The target is the bacterial divalent-cation tolerance protein CutA.

Target sequence: MIPQKTSKAIVIFITAASNNEAKKIGHILIEENLIACCNIVQSVESIFRWQGKLHSEQEVLMLCKTREELFGTIEKRVRQLHSYEVPEIIAMPITQGSEDYLNWIVKETKPDQETRDK

Starting minibinder: GKREAERIAERELREAEKIYRRYLKRAEELGFASYFYFFYLDAQDAIEREKYPILDAFKKFRAALSDTLTDEQFEVIEEFAREVDRAGAEIRAQ

Predicted complex (target, then binder):
Amino acid sequence: MIPQKTSKAIVIFITAASNNEAKKIGHILIEENLIACCNIVQSVESIFRWQGKLHSEQEVLMLCKTREELFGTIEKRVRQLHSYEVPEIIAMPITQGSEDYLNWIVKETKPDQETRDK
Amino acid sequence: GKREAERIAERELREAEKIYRRYLKRAEELGFASYFYFFYLDAQDAIEREKYPILDAFKKFRAALSDTLTDEQFEVIEEFAREVDRAGAEIRAQ
């Protein structure tokens, strides 16, 4: 008995090295019913400091819409598929959205207790 | 005009597409055409980023999908990868 009214939608942000990598990851996550959709934003410049040095990299940003309870499963799957050893995978709650759209996200993704390994 | 490396990569990508279309029929017959397309995206990425051989991308792909695809399905992807590697090496040698 999972209270469906308490399933909350999130956006998971994933940074990929290339458009093709983002497309592969997105397609596999959708195929496995882990996300409802993803937007792929190309030509993202990532500026960061690492080991005392300033870096600027061209990357691709994925915005994946799913249920919050699937985050752990998605993180494990993305680590298996991603070319980076430590990929950026972070999430934010969707605090507001149209009712039909939020219901669609839930409809297109696995229920927590019947489709997860545990 | 285009740079020499860009012209070579474009030719490799066109050849890879021809090879992909030949193998796609077997992938459809074996019921894994979508996953074959996902590997084709990895192959395109490797060509565009000059990450040879394509067979290395296949080894990573096989590891990530070992519980999803059968050995027979992986054999199709491996044959595709090896043929793309051979064709690409010939193009780069010209």

All structures and effects on binding here come from a model's assessment of the interface, and none is measured.

## Round 1: S34N and D45S

S34->N and D45->S both change helix 2 of the starting binder, where S34 grazes target E31, and D45 hydrogen bonds to target S18 and rests against N20. The pair is predicted to be damaging, so the parent sequence, meaning the best design so far, stays the same. No reliable bound arrangement emerges. Losing the aspartate's contacts may be responsible, but the two changes cannot be separated.

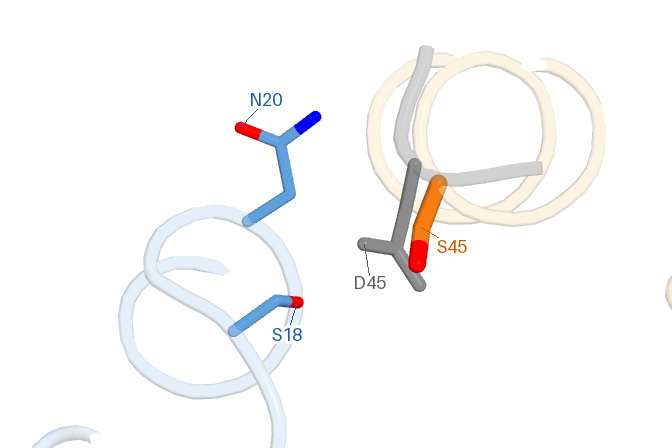
D45->S beside target S18 and N20, with the old side chain gray, the new one orange and target residues blue. The close-ups each come from a single predicted structure, whose polar contacts are dashed; some don't hold up in repeat predictions, and the text doesn't count them.

## Round 2: D45R

D45->R alone replaces the binder's partner for target S18 and N20. This is predicted to diminish binding sharply and is discarded. The model cannot place the binder with confidence, perhaps because a long, positive side chain is a poor substitute for a short hydrogen bond acceptor.

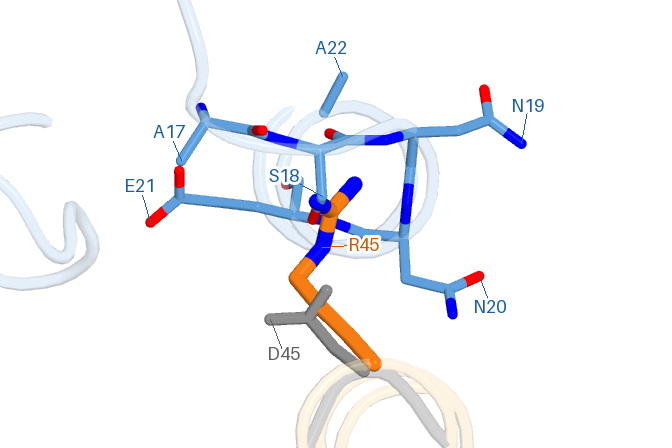
D45->R overlaid on the parent's pose, near target S18, N20 and E21.

## Round 3: F38A and E48S

On helix 2, F38->A removes a ring lying against target H27 and I28, while E48->S shortens a residue that hydrogen bonds to target N20. Together they are predicted to be highly advantageous, and both enter the parent sequence.

A38 still touches target I28, and S48 has no lasting contact. Binder S34 now hydrogen bonds to and rests against target E31, and binder Y35 reaches target I28. Removing the ring plausibly lets the helix settle closer, although neither change is tested alone.

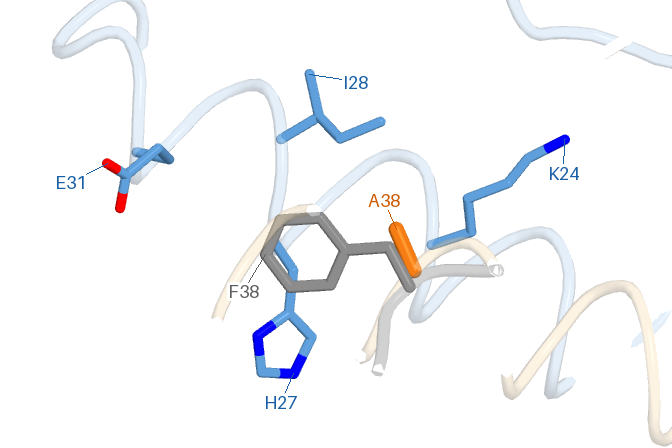
F38->A with target K24, H27, I28 and E31.

## Round 4: A38E and L65I

A38->E puts a charge where the binder meets target I28, and L65->I reshapes a helix 3 residue that brushes target I28, R77 and L81. The combination is predicted to be severely deleterious and is dropped. The binding mode becomes uncertain. One likely cost is crowding a carboxylate against the target's hydrophobic I28, though the isoleucine substitution may contribute.

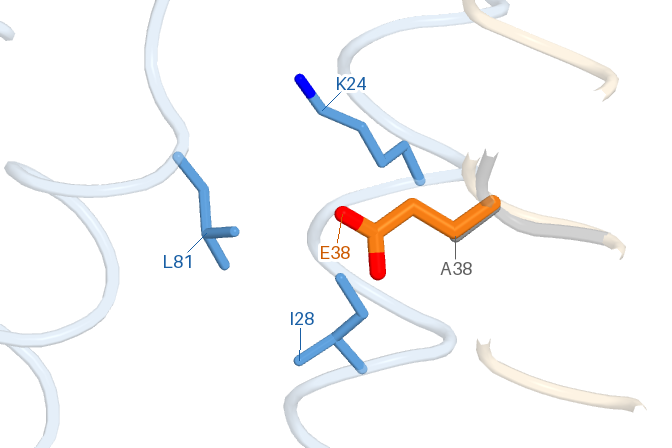
A38->E superimposed on the parent's pose, with target K24, I28 and L81.

## Round 5: L41H

L41->H changes a helix 2 leucine that lies across target N20, K23 and K24 and makes a backbone hydrogen bond to N20. It is predicted to diminish binding, so leucine stays. The histidine hydrogen bonds to target N20 and touches K23 but leaves K24, and binder Q44 loses its bond to N20. Leucine probably suits the nonpolar stems of the lysines better than a polar ring does.

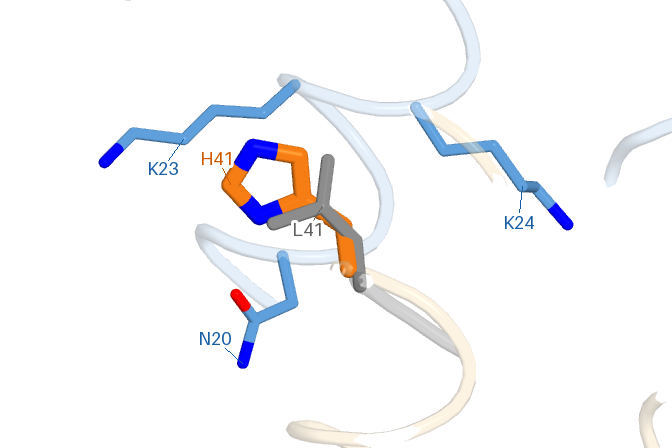
L41->H against target N20, K23 and K24.

## Round 6: A64L and L65E

A64->L and L65->E are neighbors on helix 3. A64 bonds through its backbone to target R77, and L65 lightly contacts target I28, R77 and L81. The pair is predicted to be neutral and is not adopted.

L64 leans on target Q80, while E65 forms a salt bridge with target R77 but sits near the like charge of E32. Elsewhere, binder D42 stops packing against target K24, and the hydrogen bonds from binder D45 to target S18 and binder T68 to target R77 disappear. Gains and losses appear to cancel.

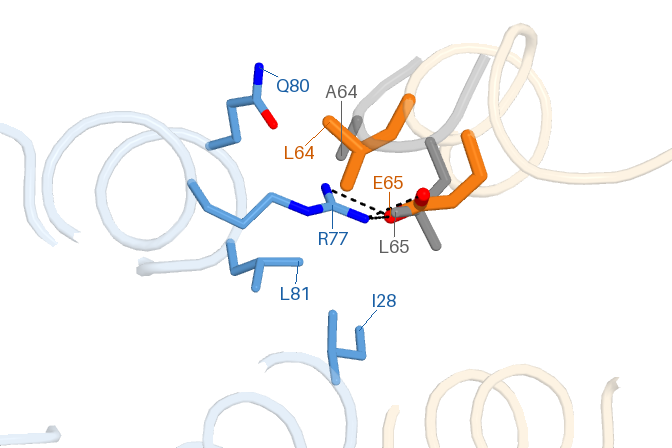
L65->E and A64->L with target I28, R77, Q80 and L81.

## Round 7: A38V

A38->V adds two methyl groups to the binder residue facing target I28. The change is predicted to be very damaging, and alanine is retained. Valine touches target K24 and I28, but packing is lost between binder S34 and target E31, binder Y35 and target E32, and binder L41 and target K24. Even modest bulk here seems to prop the helix away from the target.

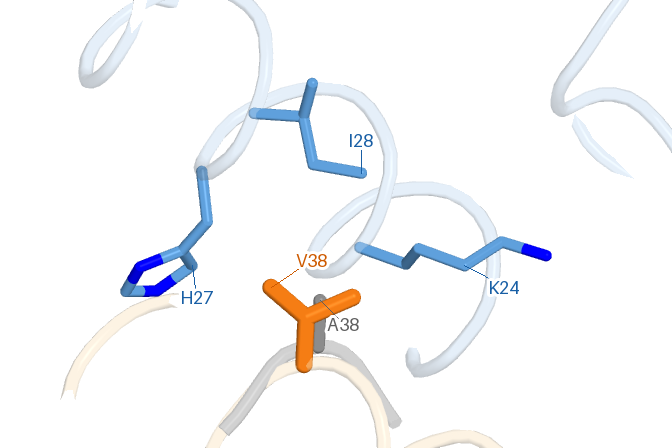
A38->V next to target K24, H27 and I28.

## Round 8: K51R and L65N

K51->R alters a binder loop residue with no persistent target contact, and L65->N replaces the leucine that skims target I28, R77 and L81. These changes are predicted to boost binding, and both carry forward.

N65 hydrogen bonds to target R77, while binder T68 gives up its own bond to that arginine. R51 remains without a stable partner. A short, neutral amide may engage R77 without repelling nearby target E32, but a contribution from the loop change cannot be excluded.

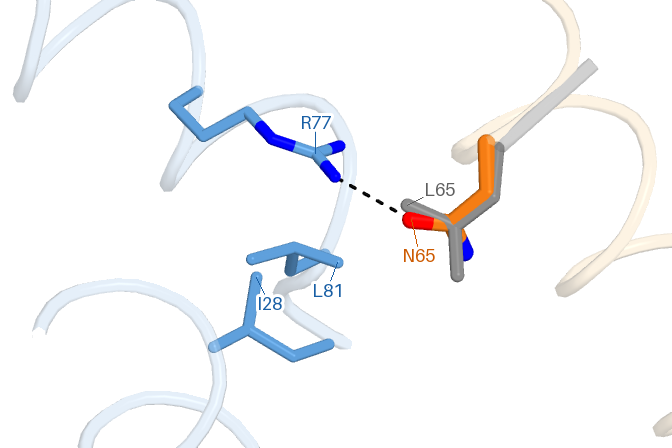
L65->N among target I28, R77 and L81.

## Round 9: D45N and A64S

D45->N removes the charge from a residue now hydrogen bonded to target S18 and N20. A64->S adds a hydroxyl to one that touches target Q80 and bonds through its backbone to R77. This variant is predicted to be strongly deleterious and is set aside.

N45 only grazes its former partners, whereas S64 keeps the R77 bond and adds one to the backbone of Q80. The weakened contacts at binder position 45 look like the more probable cause, suggesting that the carboxylate matters.

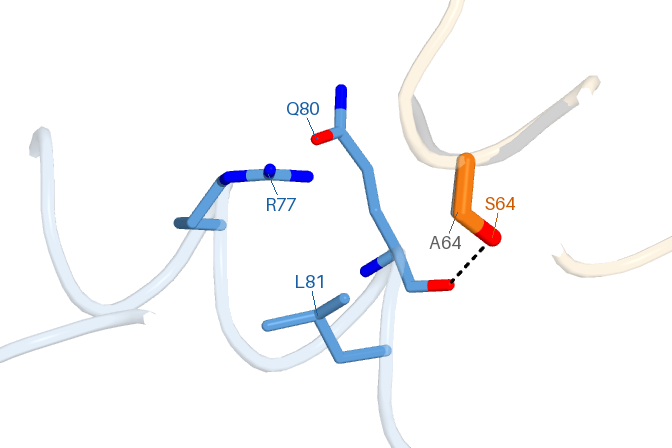
A64->S near target R77, Q80 and L81.

## Round 10: A64G

A64->G deletes the binder methyl group resting on target Q80. It is predicted to be damaging, leaving the parent sequence unchanged. The backbone bond to target R77 survives, but the Q80 contact goes. Glycine's flexibility may also destabilize helix 3.

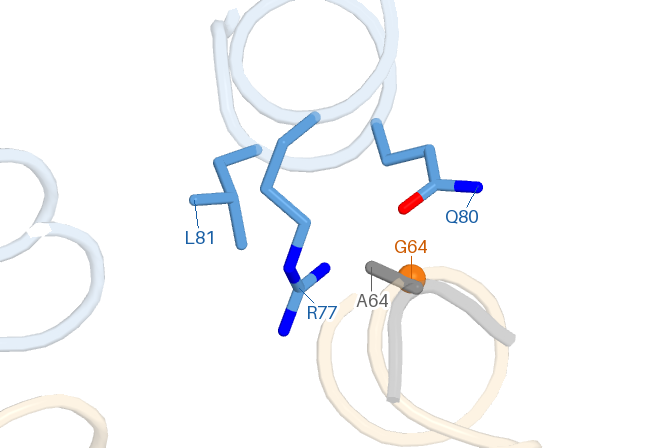
A64->G with target R77, Q80 and L81.

## Round 11: Y37I and A64E

Y37->I replaces a helix 2 tyrosine that hydrogen bonds to target K23 and lies against H27, while A64->E changes the alanine beside target R77 and Q80. Together they are predicted to diminish binding greatly, and neither is kept.

I37 retains the H27 contact but has no hydroxyl for K23. E64 keeps its backbone bond and gains a salt bridge with target K24, yet binder K60 now sits near that same positive charge and binder D45 loses its bond to target S18. The new bridge apparently cannot offset these costs.

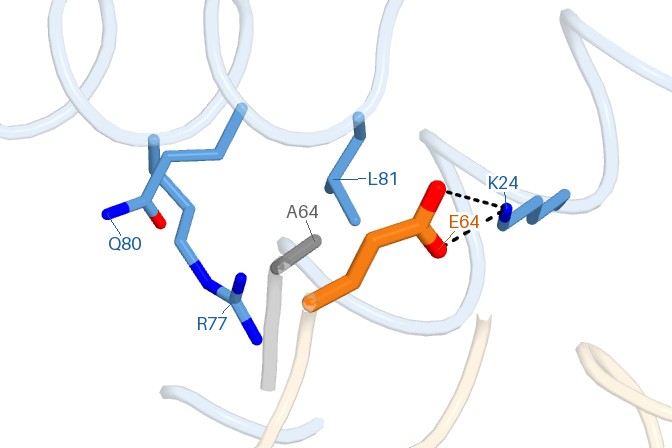
A64->E alongside target K24, R77, Q80 and L81.

## Round 12: A64L

A64->L, this time alone, enlarges the binder residue contacting target R77 and Q80. It is predicted to be highly deleterious, so alanine remains. Leucine preserves both local contacts, but binder D45 again loses its bond to target S18, hinting that extra bulk shifts the whole binder. In round 6, the accompanying E65 or the different parent sequence may have masked this cost.

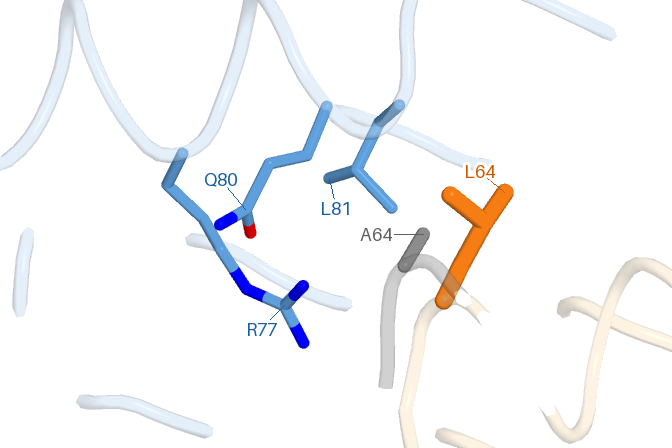
A64->L beside target R77, Q80 and L81.

## Round 13: S34V

S34->V swaps a small polar residue resting on target E31 for a branched, nonpolar one. The change is predicted to be beneficial and joins the parent sequence. Valine keeps the E31 contact and also reaches target H27. It probably helps by covering more of the histidine ring and the glutamate's carbon chain.

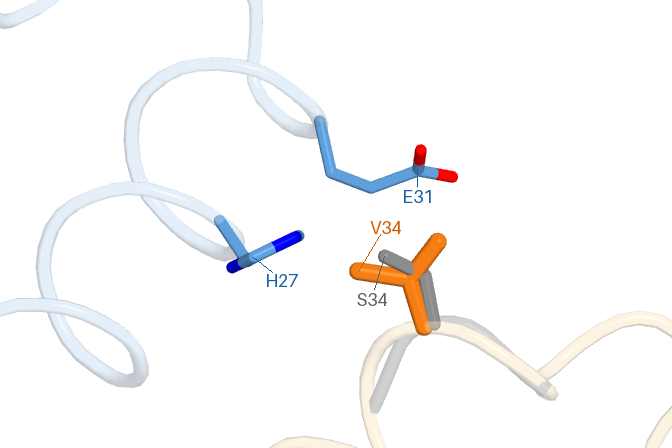
S34->V against target H27 and E31.

## Round 14: T68H

T68->H changes a helix 3 threonine in only glancing contact with target E32 and R77. It is predicted to be tolerated, with no clear gain, and threonine stays. Histidine lies against both target residues and hydrogen bonds to them, so the contacts do not explain the flat result.

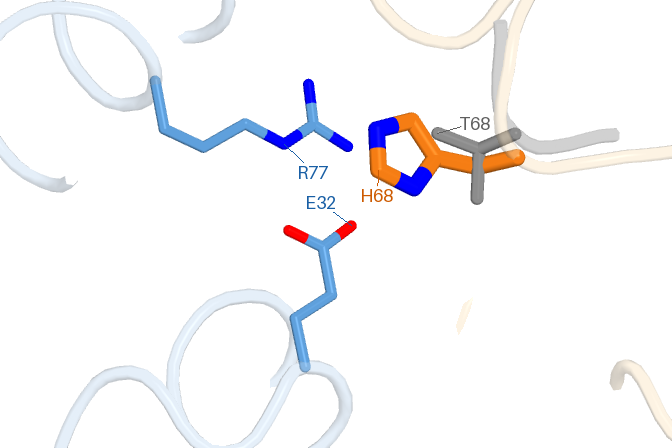
T68->H with target E32 and R77.

## Round 15: L41D and D45G

L41->D replaces the leucine spanning target N20, K23 and K24, and D45->G removes the side chain bonded to target S18 and N20. The pair is predicted to be severely damaging and is rejected. The model finds no dependable docking position, plausibly because helix 2 loses a nonpolar contact and a polar anchor at once.

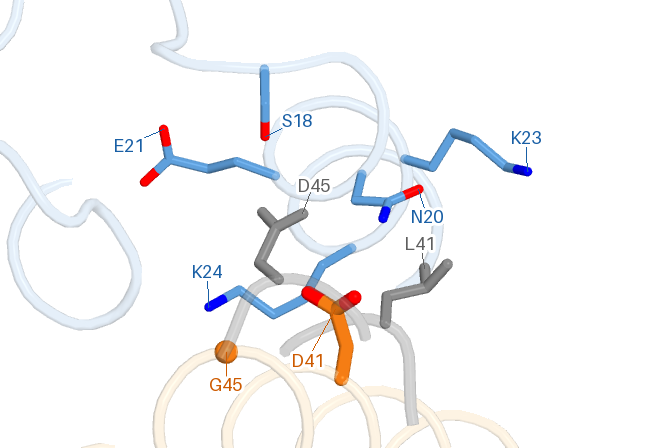
L41->D and D45->G near target S18, N20, K23 and K24.

## Round 16: N65Y

N65->Y puts an aromatic ring in place of the binder amide bonded to target R77. This is predicted to diminish binding substantially, so asparagine is kept. Tyrosine sits against target I28, R77 and L81, but the hydrogen bond is gone. The site seems to reward a polar partner for R77 more than added hydrophobic surface.

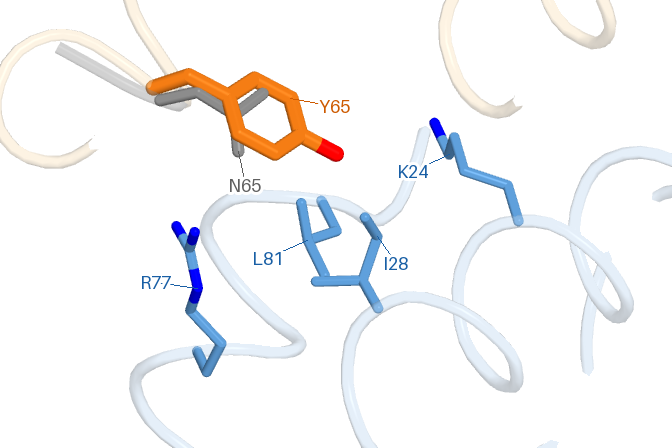
N65->Y among target K24, I28, R77 and L81.

## Round 17: A38V and D45E

A38->V enlarges the alanine now nestled against target K24 and I28, while D45->E lengthens the aspartate bonded to target S18 and N20. The combination is predicted to be strongly deleterious and is not retained.

V38 keeps alanine's partners, but E45 scarcely reaches its own, and binder L41 and Q44 lose their hold on target N20. Valine is already predicted to be very damaging alone, so glutamate's share is unclear.

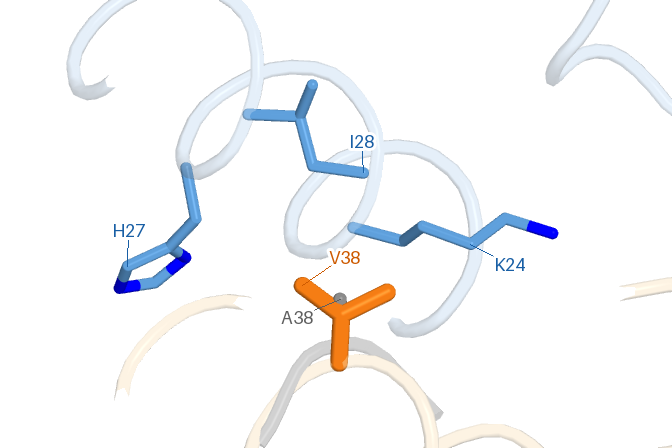
A38->V with target K24, H27 and I28.

## The resulting design

The best design is the one from round 13, carrying S34->V, F38->A, E48->S, K51->R and L65->N. It is predicted to bind far better than the starting binder, with a confidently modelled interface.

Final sequence: GKREAERIAERELREAEKIYRRYLKRAEELGFAVYFYAFYLDAQDAISRERYPILDAFKKFRAANSDTLTDEQFEVIEEFAREVDRAGAEIRAQ

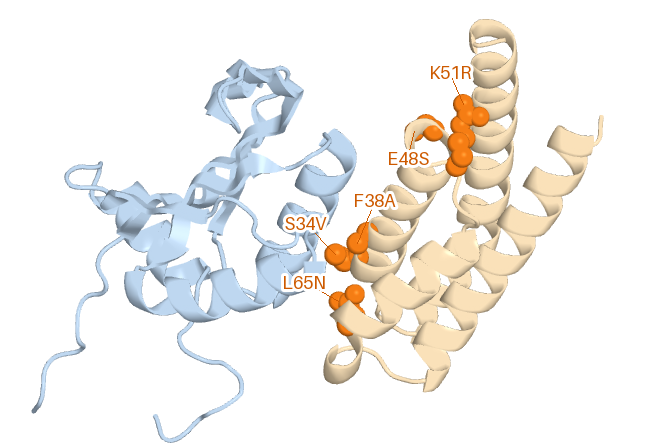
The final complex, with the target pale blue, the binder pale orange and side chains that differ from the start as orange spheres.

The predictions favor a binder whose helix 2 lies close along the target from S18 to E32. That means a small alanine at binder position 38 over target K24 and I28, a valine at 34 against target H27 and E31, and a leucine at 41 across the target's lysines. Aspartate is preferred at 45 for bonding to target S18 and N20, and every variant replacing it fares worse. Binder Y35, Y37, D42 and Q44 add polar contacts to target E32, K23, K24 and N20 respectively, though none is tested alone.

On helix 3, the predictions favor alanine at 64 beside target Q80 and a compact polar residue such as asparagine at 65 for target R77. They argue against bulk or charge at binder position 38, polar replacements at 41, either shrinking or enlarging 64, and a large aromatic at 65. A new local contact tends to bring no predicted benefit when it disturbs the hold of helix 2 on target S18 and N20.